The site on large ribosomal subunit protein uL24 posed a mixed chemical problem. An exposed strand offered backbone hydrogen bonds, valine and tryptophan side chains needed nonpolar cover, and lysines and arginines surrounded them with positive charge. An 84-residue minibinder had to accommodate all of these at once. The structures and outcomes described here came from computation, not experiment.

Target sequence: MKFRVDDEVIVIAGADKGHRGKILKVDRDKDKVVVEGAARVWKHVRQSQKNPQGGRLNKEMPMSASNVMLVDPSTGKPTRIGVRYLEDGSKERFAKASGESLGQIAPAKASKAAS

Starting binder: DELYEPRPFVIIFIDGKELQIQLAKLSQKEVEEAIDSGELIGAAPVDPNDEEEIEDAVEFLIEELAEDYDIEAYEFVYDFELLQ

Co-folded model of the target and the binder:
């Protein structure tokens, strides 16, 4: 799973194809993501102690990570995500199309001196 | 304009002892009104040619409805060839 919360993505398949939004949640076990404003579902909720508002509930449904692509913040274009180690031993994501860094995902090990 | 343009939804409603799960073409406005009145108890937009998306939407909606409805009391009736 290479996606992170707050990544900007575009939906490339399904009913919301073409939608751009931020990732709100990542489910690594099911390989799914929740995208802001996409795959919204509706349900009727009766007023109760559990749901004192009642009525209509609308929420984003998780979708397959294969249905989204990262929007590269440097180019504004869709890109696949790569992972690489830097010289200091830290780990980062990068946009494969541009080679630009998308940020660190693991720190350098403190016990190792840079060479 | 997106609110009034009809598009395919999975819809769920109660019909006597049956929990009806169907495809229908509705606008977002029509869905919101039907959910507000309780005519529908669940709805999700889907691509009708994407069977995996349809199955995912149904599974999610059933799980969500189980929090507020005794869904085990109903017979589940599926009709995904119906777009109305």
């Amino acid at each position: 799973m290479k996606f992170r919360v707050d990544d900007e993505v575009i939906v490339i398949a399904g009913a919301d194809k073409g939608h751009r939004g931020k990732i709100l949640k990542v489910d690594r076990d099911k390989d799914k993501v929740v995208v802001e404003g996409a795959a919204r579902v509706w349900k009727h909720v009766r007023q109760s102690q559990k749901n004192p508002q009642g009525g209509r509930l609308n929420k984003e449904m998780p979708m397959s990570a294969s249905n989204v692509m990262l929007v590269d913040p440097s180019t504004g274009k869709p890109t696949r995500i790569g992972v690489r180690y830097l010289e200091d031993g830290s780990k980062e994501r990068f946009a494969k199309a541009s080679g630009e860094s998308l940020g660190q995902i693991a720190p350098a090990k403190a016990s190792k001196a840079a060479s | 304009d997106e609110l009034y343009e009809p598009r395919p939804f999975v819809i769920i409603f109660i019909d006597g002892k049956e929990l009806q799960i169907q495809l229908a073409k509705l606008s977002q406005k029509e869905v919101e009104e039907a959910i507000d009145s309780g005519e529908l108890i669940g709805a999700a937009p889907v691509d009708p040619n994407d069977e995996e998306e349809i199955e995912d939407a149904v599974e999610f909606l059933i799980e969500e409805l189980a929090e507020d409805y005794d869904i085990e009391a109903y017979e589940f009736v599926y009709d995904f060839e119906l777009l109305q």

In the starting model, the binder's third strand paired through Ile41 and Ala43 with the target's His44 and Trp42. Its first helix covered the target's Trp42 and Arg56, while its second lay across the target's Val41, Lys43, Lys59 and Met61. Each candidate was compared with its parent, the best design up to that point.

Think of the first candidate, p.Ile35Asn/p.Val46Leu/p.Phe60Tyr, as a large downgrade to predicted binding. No reliable complex emerged. In the parent, the first helix's Ile35 had nestled against the target's Trp42, Lys43, His44 and Arg56, and the second helix's Phe60 had covered the target's Val41, Lys59, Met61 and Pro62. Val46, in a loop, only grazed the target. Making position 35 polar was a plausible cause, though not an isolated one.

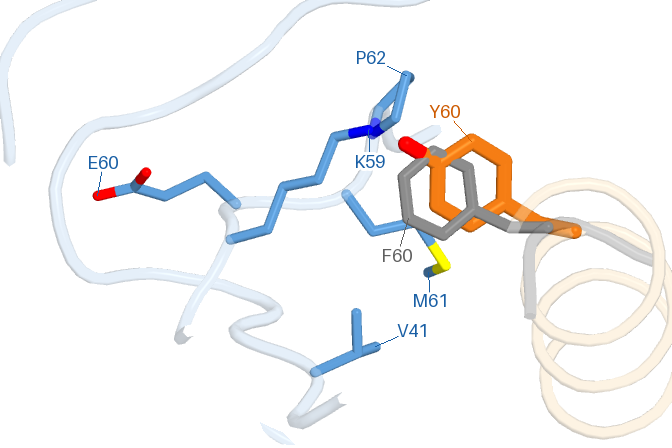
The p.Phe60Tyr mutation near target Val41, Lys59, Met61 and Pro62, with the old side chain gray, the new one orange and target residues blue. Only one of the repeated predictions is pictured each time, with dashes for its possible hydrogen bonds; the text goes by what most predictions agree on, which may be fewer bonds.

Introducing p.Val31Met/p.Phe60Tyr raised the predicted affinity, and this candidate became the parent. Met31, in the first helix, rested on the target's Trp42 as valine had, with a longer, more flexible side chain. Tyr60 retained the target's Val41, Met61 and Pro62 but no longer leaned on Lys59. Some packing disappeared elsewhere too, so the contacts did not explain the gain. Tyrosine at 60 was at least tolerable.

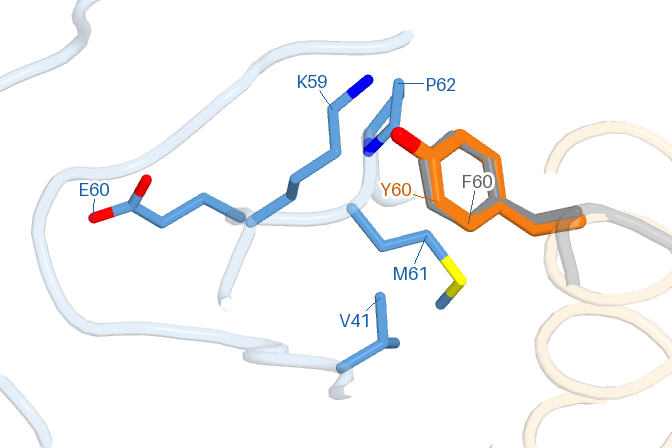
The p.Phe60Tyr mutation beside target Val41, Lys59, Met61 and Pro62.

It seemed from the prediction that p.Phe9Met/p.Ile35Asn was highly unfavorable to binding. Position 9, in the first strand, made no lasting contact before or after. Asn35 kept only the target's Trp42, giving up Lys43, Arg56 and the backbone hydrogen bond to His44. The binder's Glu32 and Asp36 also stopped packing against the target's Arg56, suggesting that isoleucine had helped seat the whole helix.

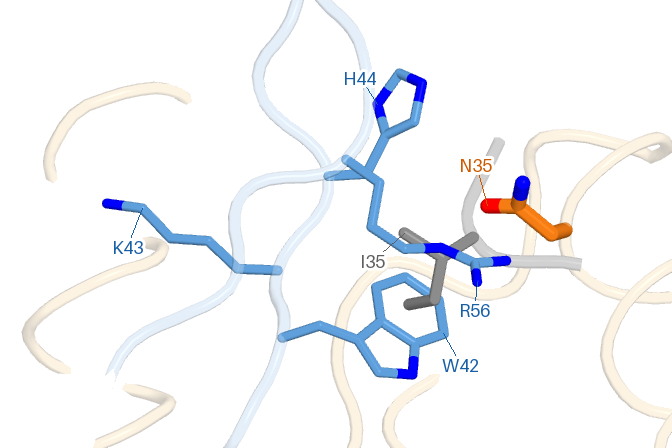
The p.Ile35Asn mutation with target Trp42, Lys43, His44 and Arg56.

The p.Ile35Gln/p.Ala57Phe variant was a much weaker predicted binder than the parent, and could not be docked with confidence. Glutamine put another amide in isoleucine's place. Phenylalanine added a rigid ring to the second helix, where Ala57 had just brushed the target's Met61. Either could have disturbed the fit.

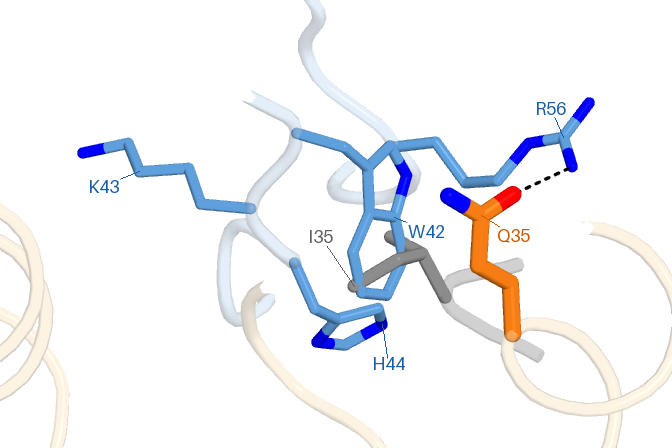
The p.Ile35Gln mutation with target Trp42, Lys43, His44 and Arg56.

For p.Glu32Gln/p.Ala57Arg, the computed call was better, and both mutations were carried forward. Gln32, in the first helix, still lay against the target's Arg56 but surrendered the salt bridge. Arg57 reached much farther than alanine, packing on the target's Ala39 and Met61 and forming a salt bridge with Asp16. Arginine's hydrocarbon stem and charged tip appeared to suit this nonpolar patch with an acid at its edge, although the mutations were not tested separately.

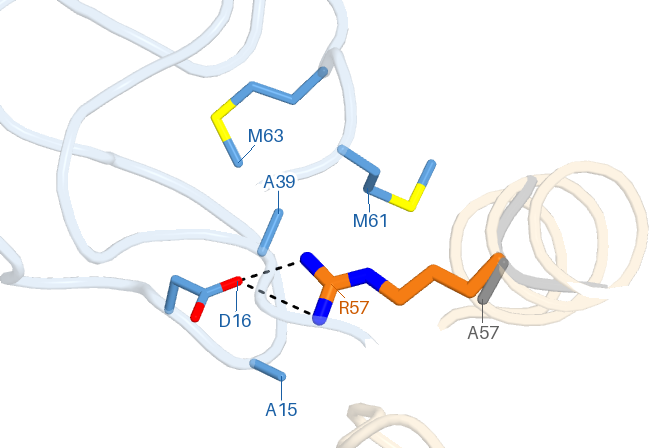
The p.Ala57Arg mutation among target Ala15, Asp16, Ala39, Met61 and Met63.

Think of p.Gln20Leu/p.Ala73Lys as a major setback for modelled binding. Neither position, in the second strand and a loop respectively, held a contact with the target in either form. Yet the binder's Ile35 lost the target's Lys43 and its hydrogen bond to His44, and Gln32 left the target's Arg56. Any effect was presumably indirect.

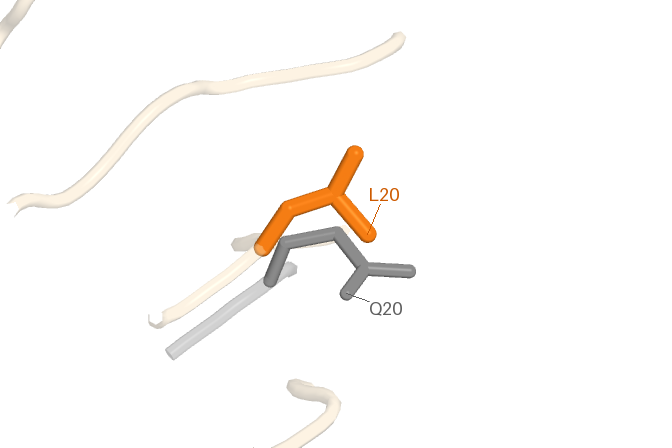
The p.Gln20Leu mutation, with no target residue close enough to be drawn.

Introducing p.Lys25Asn/p.Ala44Val sharply lowered the expected affinity. Position 25, in the second strand, stayed clear of the target. Val44, on the pairing strand, touched the target's Val41 just as alanine had, and the binder's Leu65 gained packing on the target's Lys43. Nothing in these contacts accounted for the drop.

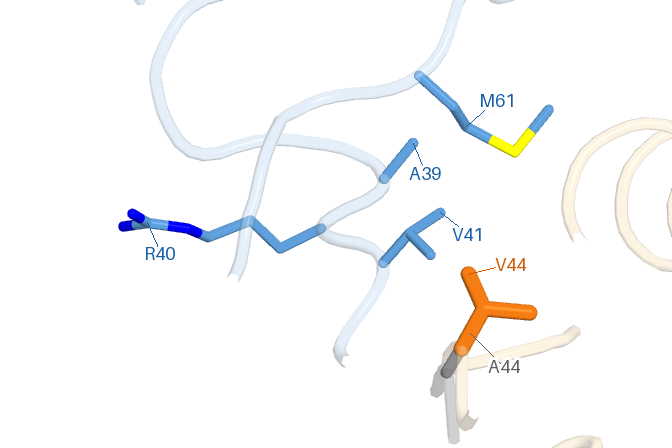
The p.Ala44Val mutation near target Ala39, Arg40, Val41 and Met61.

It seemed that p.Ala44Val/p.Tyr69Leu/p.Ala73Lys was favorable to predicted binding, and all three mutations entered the parent. Val44 again met the target's Val41, Leu69 abandoned the loop tyrosine's contact with the target's Arg46, and Lys73 remained off the interface. The binder's Arg7 gained a hydrogen bond to the backbone of the target's Ala15, and Leu65 settled on the target's Lys43, whose salt bridge with the binder's Glu64 was lost. Val44 and Lys73 had each appeared in a much poorer candidate, so their earlier partners may have been harmful, or Leu69 or the combination helpful.

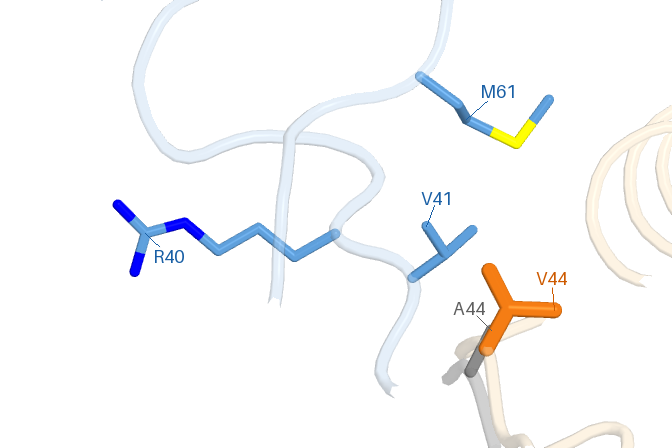
The p.Ala44Val mutation near target Arg40, Val41 and Met61.

The p.Leu40Lys/p.Leu61Glu/p.Asp68Gln variant was predicted to bind far more weakly than the parent, with no dependable pose. Leu40, in a loop, had skimmed the target's His44, and Leu61, in the second helix, the target's Val41 and Trp42. Charging both may have disrupted the binder's own packing, while Gln68 removed the charge that had paired with the target's Lys43.

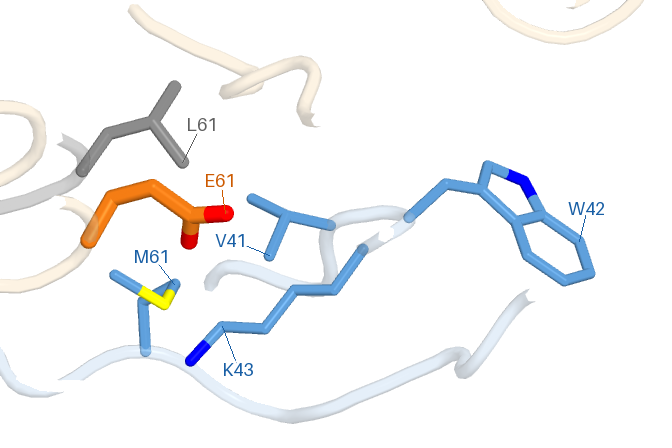
The p.Leu61Glu mutation near target Val41, Trp42, Lys43 and Met61.

For p.Asp36His/p.Glu67Tyr/p.Asp68Gln, the computed call was much worse. His36, in the first helix, exchanged packing and a salt bridge with the target's Arg56 for contacts with His44 and Gly55. In the second helix, Tyr67 lost a marginal contact with the target's Lys43, and Gln68 traded its salt bridge there for a hydrogen bond to the target's His44 backbone. Neutral contacts apparently compensated poorly for acids facing a basic surface.

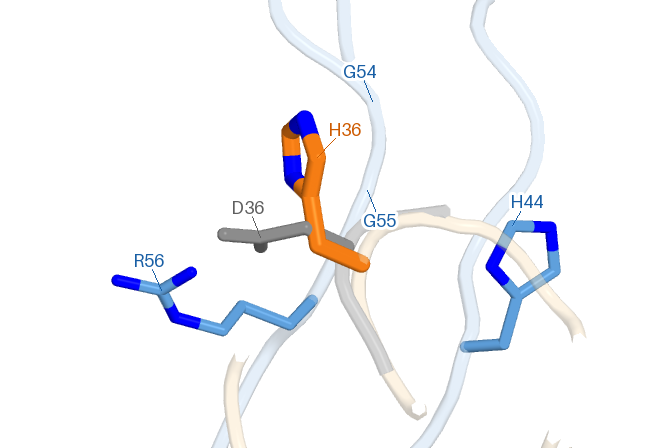
The p.Asp36His mutation with target His44, Gly54, Gly55 and Arg56.

Think of p.Met31Val/p.Asp36Glu/p.Tyr60Phe as a steep downgrade to predicted binding. Val31 still touched the target's Trp42, and Glu36 preserved the salt bridge with the target's Arg56. Phe60 packed as tyrosine had, but lacked the hydrogen bond that Tyr60 made to the target's Lys59 in this parent. The result supported the earlier Met31 and Tyr60 pair, though the longer acid could also have contributed.

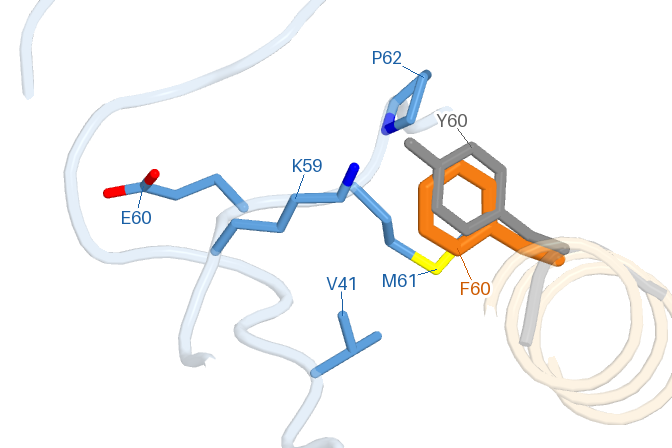
The p.Tyr60Phe mutation beside target Val41, Lys59, Met61 and Pro62.

Introducing p.Leu40Val/p.Arg57Met greatly reduced the modelled affinity and left the binder's placement uncertain. Methionine could in principle cover the target's Ala39 and Met61, but could not replace arginine's salt bridge to Asp16. Since the binder had docked earlier with alanine at 57, the shortened side chain at 40 also remained a suspect.

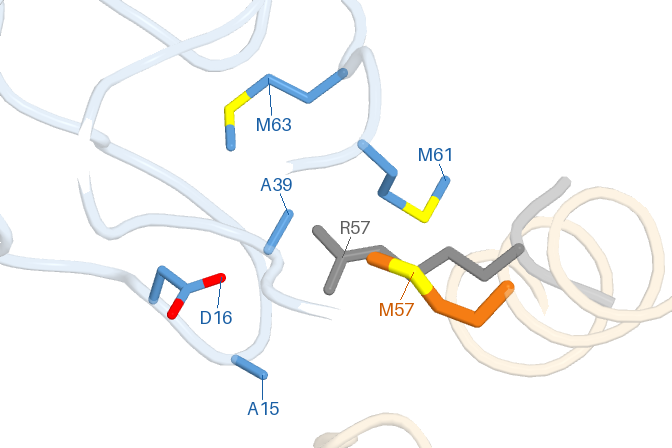
The p.Arg57Met mutation among target Ala15, Asp16, Ala39, Met61 and Met63.

It seemed that p.Asp36Gln/p.Glu53Ala was very unfavorable to computed binding. Gln36 touched the target's Gly55 instead of pairing with Arg56. Ala53, in the second helix, lost glutamate's packing on the target's Gly14 and Ala15 and its hydrogen bond to the Ala15 backbone. Glu53 had sat close to the target's like-charged Asp16, but any relief from that repulsion was evidently outweighed.

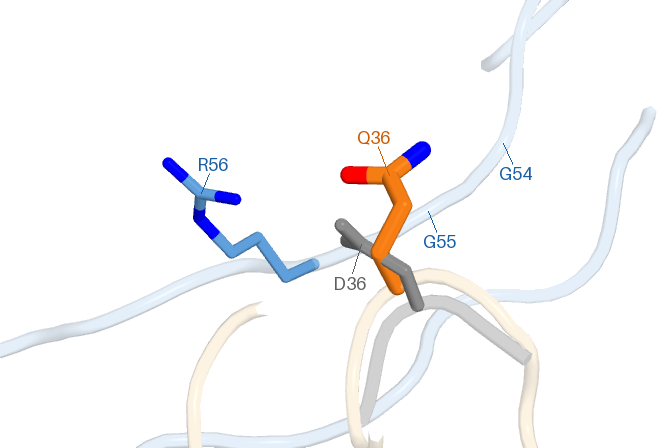
The p.Asp36Gln mutation with target Gly54, Gly55 and Arg56.

The p.Gly38His/p.Ala43Ile variant was expected to be a far weaker binder than the parent, and yielded no trustworthy complex. Gly38 had occupied a loop at the fringe of the target's His44, and Ala43 had paired backbone to backbone with the target's Trp42. Added bulk may have obstructed strand pairing, or the loop may have needed glycine's flexibility.

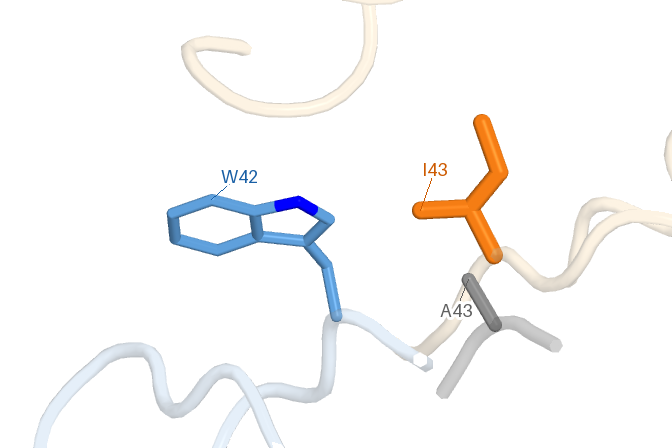
The p.Ala43Ile mutation beside target Trp42.

For p.Ser37Thr/p.Ala43Ser, the predicted call was far worse. Thr37, in the first helix, lost serine's faint contact with the target's His44. Ser43 kept the backbone bond to the target's Trp42, but the binder's Gln32 and Asp36 stopped packing on the target's Arg56, and Ile35 left the target's Lys43. Even small changes here appeared able to unseat the helix.

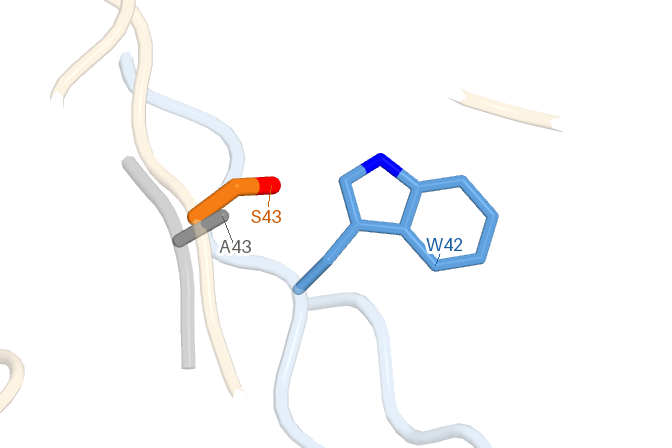
The p.Ala43Ser mutation beside target Trp42.

Think of p.Gln32Trp/p.Glu53Trp as a severe loss for predicted binding. Trp32 covered the target's Trp42 and Arg56, as glutamine already did. Trp53 touched the target's Gly14 and Asn67 but forfeited the Ala15 hydrogen bond, and the binder's Arg7 and Asp47 also lost contacts with that target loop. Its exposed backbone probably suited a slimmer polar partner.

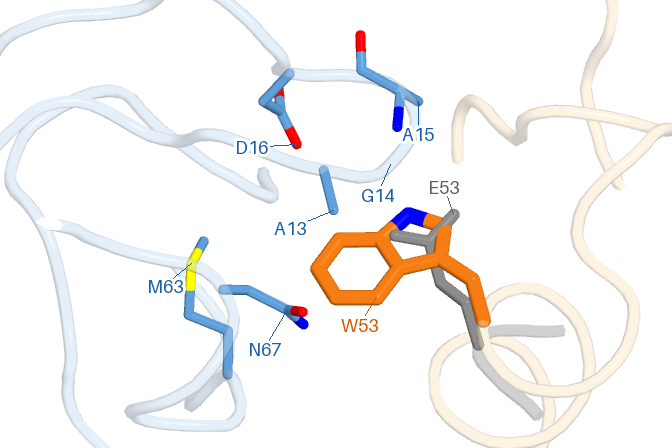
The p.Glu53Trp mutation near target Gly14, Ala15, Asp16 and Asn67.

Introducing p.Glu64Arg/p.Leu65Ala into the second helix substantially lowered the predicted affinity. Arg64 retained a backbone hydrogen bond to the target's Lys43 but lost the packing and salt bridge with Lys59, from which the binder's Tyr60 also withdrew. Ala65 no longer reached the target's Lys43. Charge reversal between the lysines and lost nonpolar cover were both likely costs.

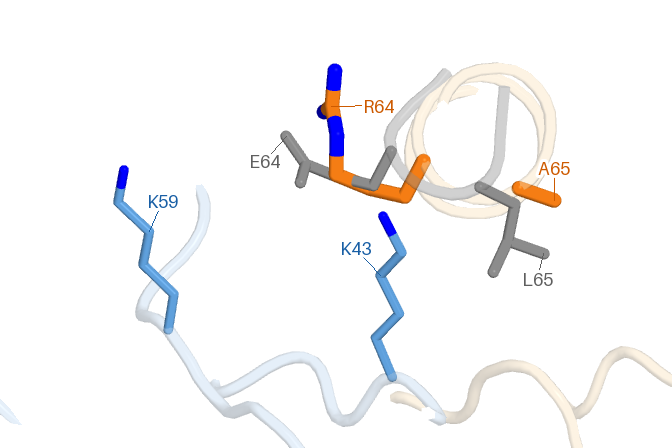
The p.Glu64Arg/p.Leu65Ala mutations with target Lys43 and Lys59.

It seemed that p.Ile35Leu/p.Arg57Gln was strongly detrimental to modelled binding, and no convincing pose was found. Leucine kept position 35 nonpolar but moved its branch point, while Gln57 lacked the charge to pair with the target's Asp16. With both changed, it remained unclear whether leucine alone would have fitted.

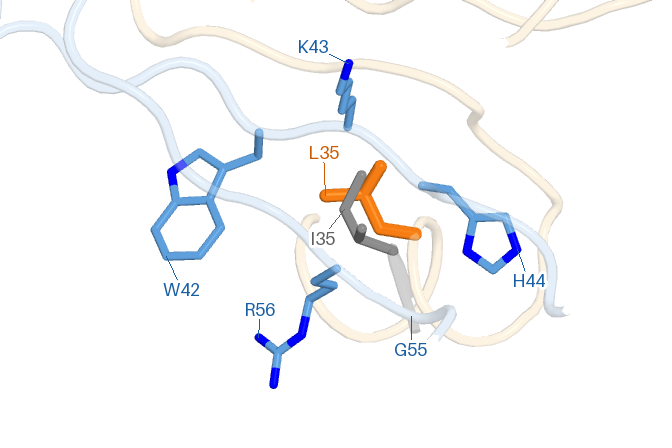
The p.Ile35Leu mutation with target Trp42, Lys43, His44 and Arg56.

The p.Ile35Tyr/p.Glu64Asn variant was a much poorer predicted binder than the parent. Tyr35 packed on the target's Trp42, Lys43 and Arg56 and hydrogen-bonded to the Lys43 and His44 backbone. However, the binder's Gln32 and Asp36 lost their packing on the target's Arg56, perhaps displaced by the ring. Asn64 contacted the target's Lys43 but gave up the salt bridge to Lys59.

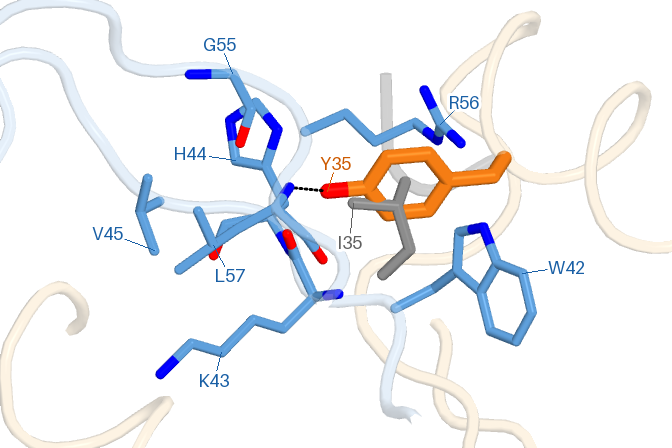
The p.Ile35Tyr mutation with target Trp42, Lys43, His44 and Arg56.

The best design overall was therefore p.Val31Met/p.Glu32Gln/p.Ala44Val/p.Ala57Arg/p.Phe60Tyr/p.Tyr69Leu/p.Ala73Lys. It was predicted to bind far better than the start, with a confidently modelled interface.

Final binder: DELYEPRPFVIIFIDGKELQIQLAKLSQKEMQEAIDSGELIGAVPVDPNDEEEIEDRVEYLIEELAEDLDIEKYEFVYDFELLQ

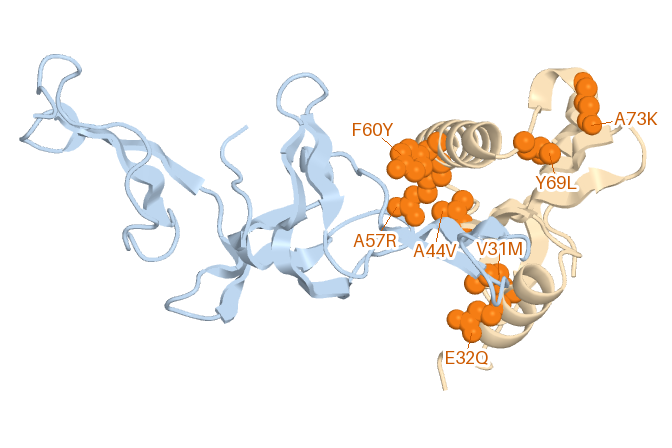
The whole final complex, with the target pale blue, the binder pale orange and side chains that differ from the start as orange spheres.

The predictions favored a binder that paired its strand with the target's Trp42 and His44 through positions 41 and 43, with alanine at 43 and valine at 44 against the target's Val41. In the first helix they favored Met31 and Gln32 over the target's Trp42, Asp36 opposite the target's Arg56, and isoleucine at 35, where every replacement belonged to a much poorer candidate. In the second they favored Tyr60 over the target's Val41, Met61 and Pro62, Arg57 reaching the target's Asp16, and Leu65 along the target's Lys43. The acids Glu53, Glu64 and Asp68 served the target's Ala15 backbone, Lys59 and Lys43 respectively.

Because mutations always came in groups, these preferences were inferences. The predictions argued against neutralizing or reversing those acids, putting polar or bulky residues at 35 or 43, removing the charge at 57, and disturbing Leu40 or Leu61 merely because they made little contact with the target.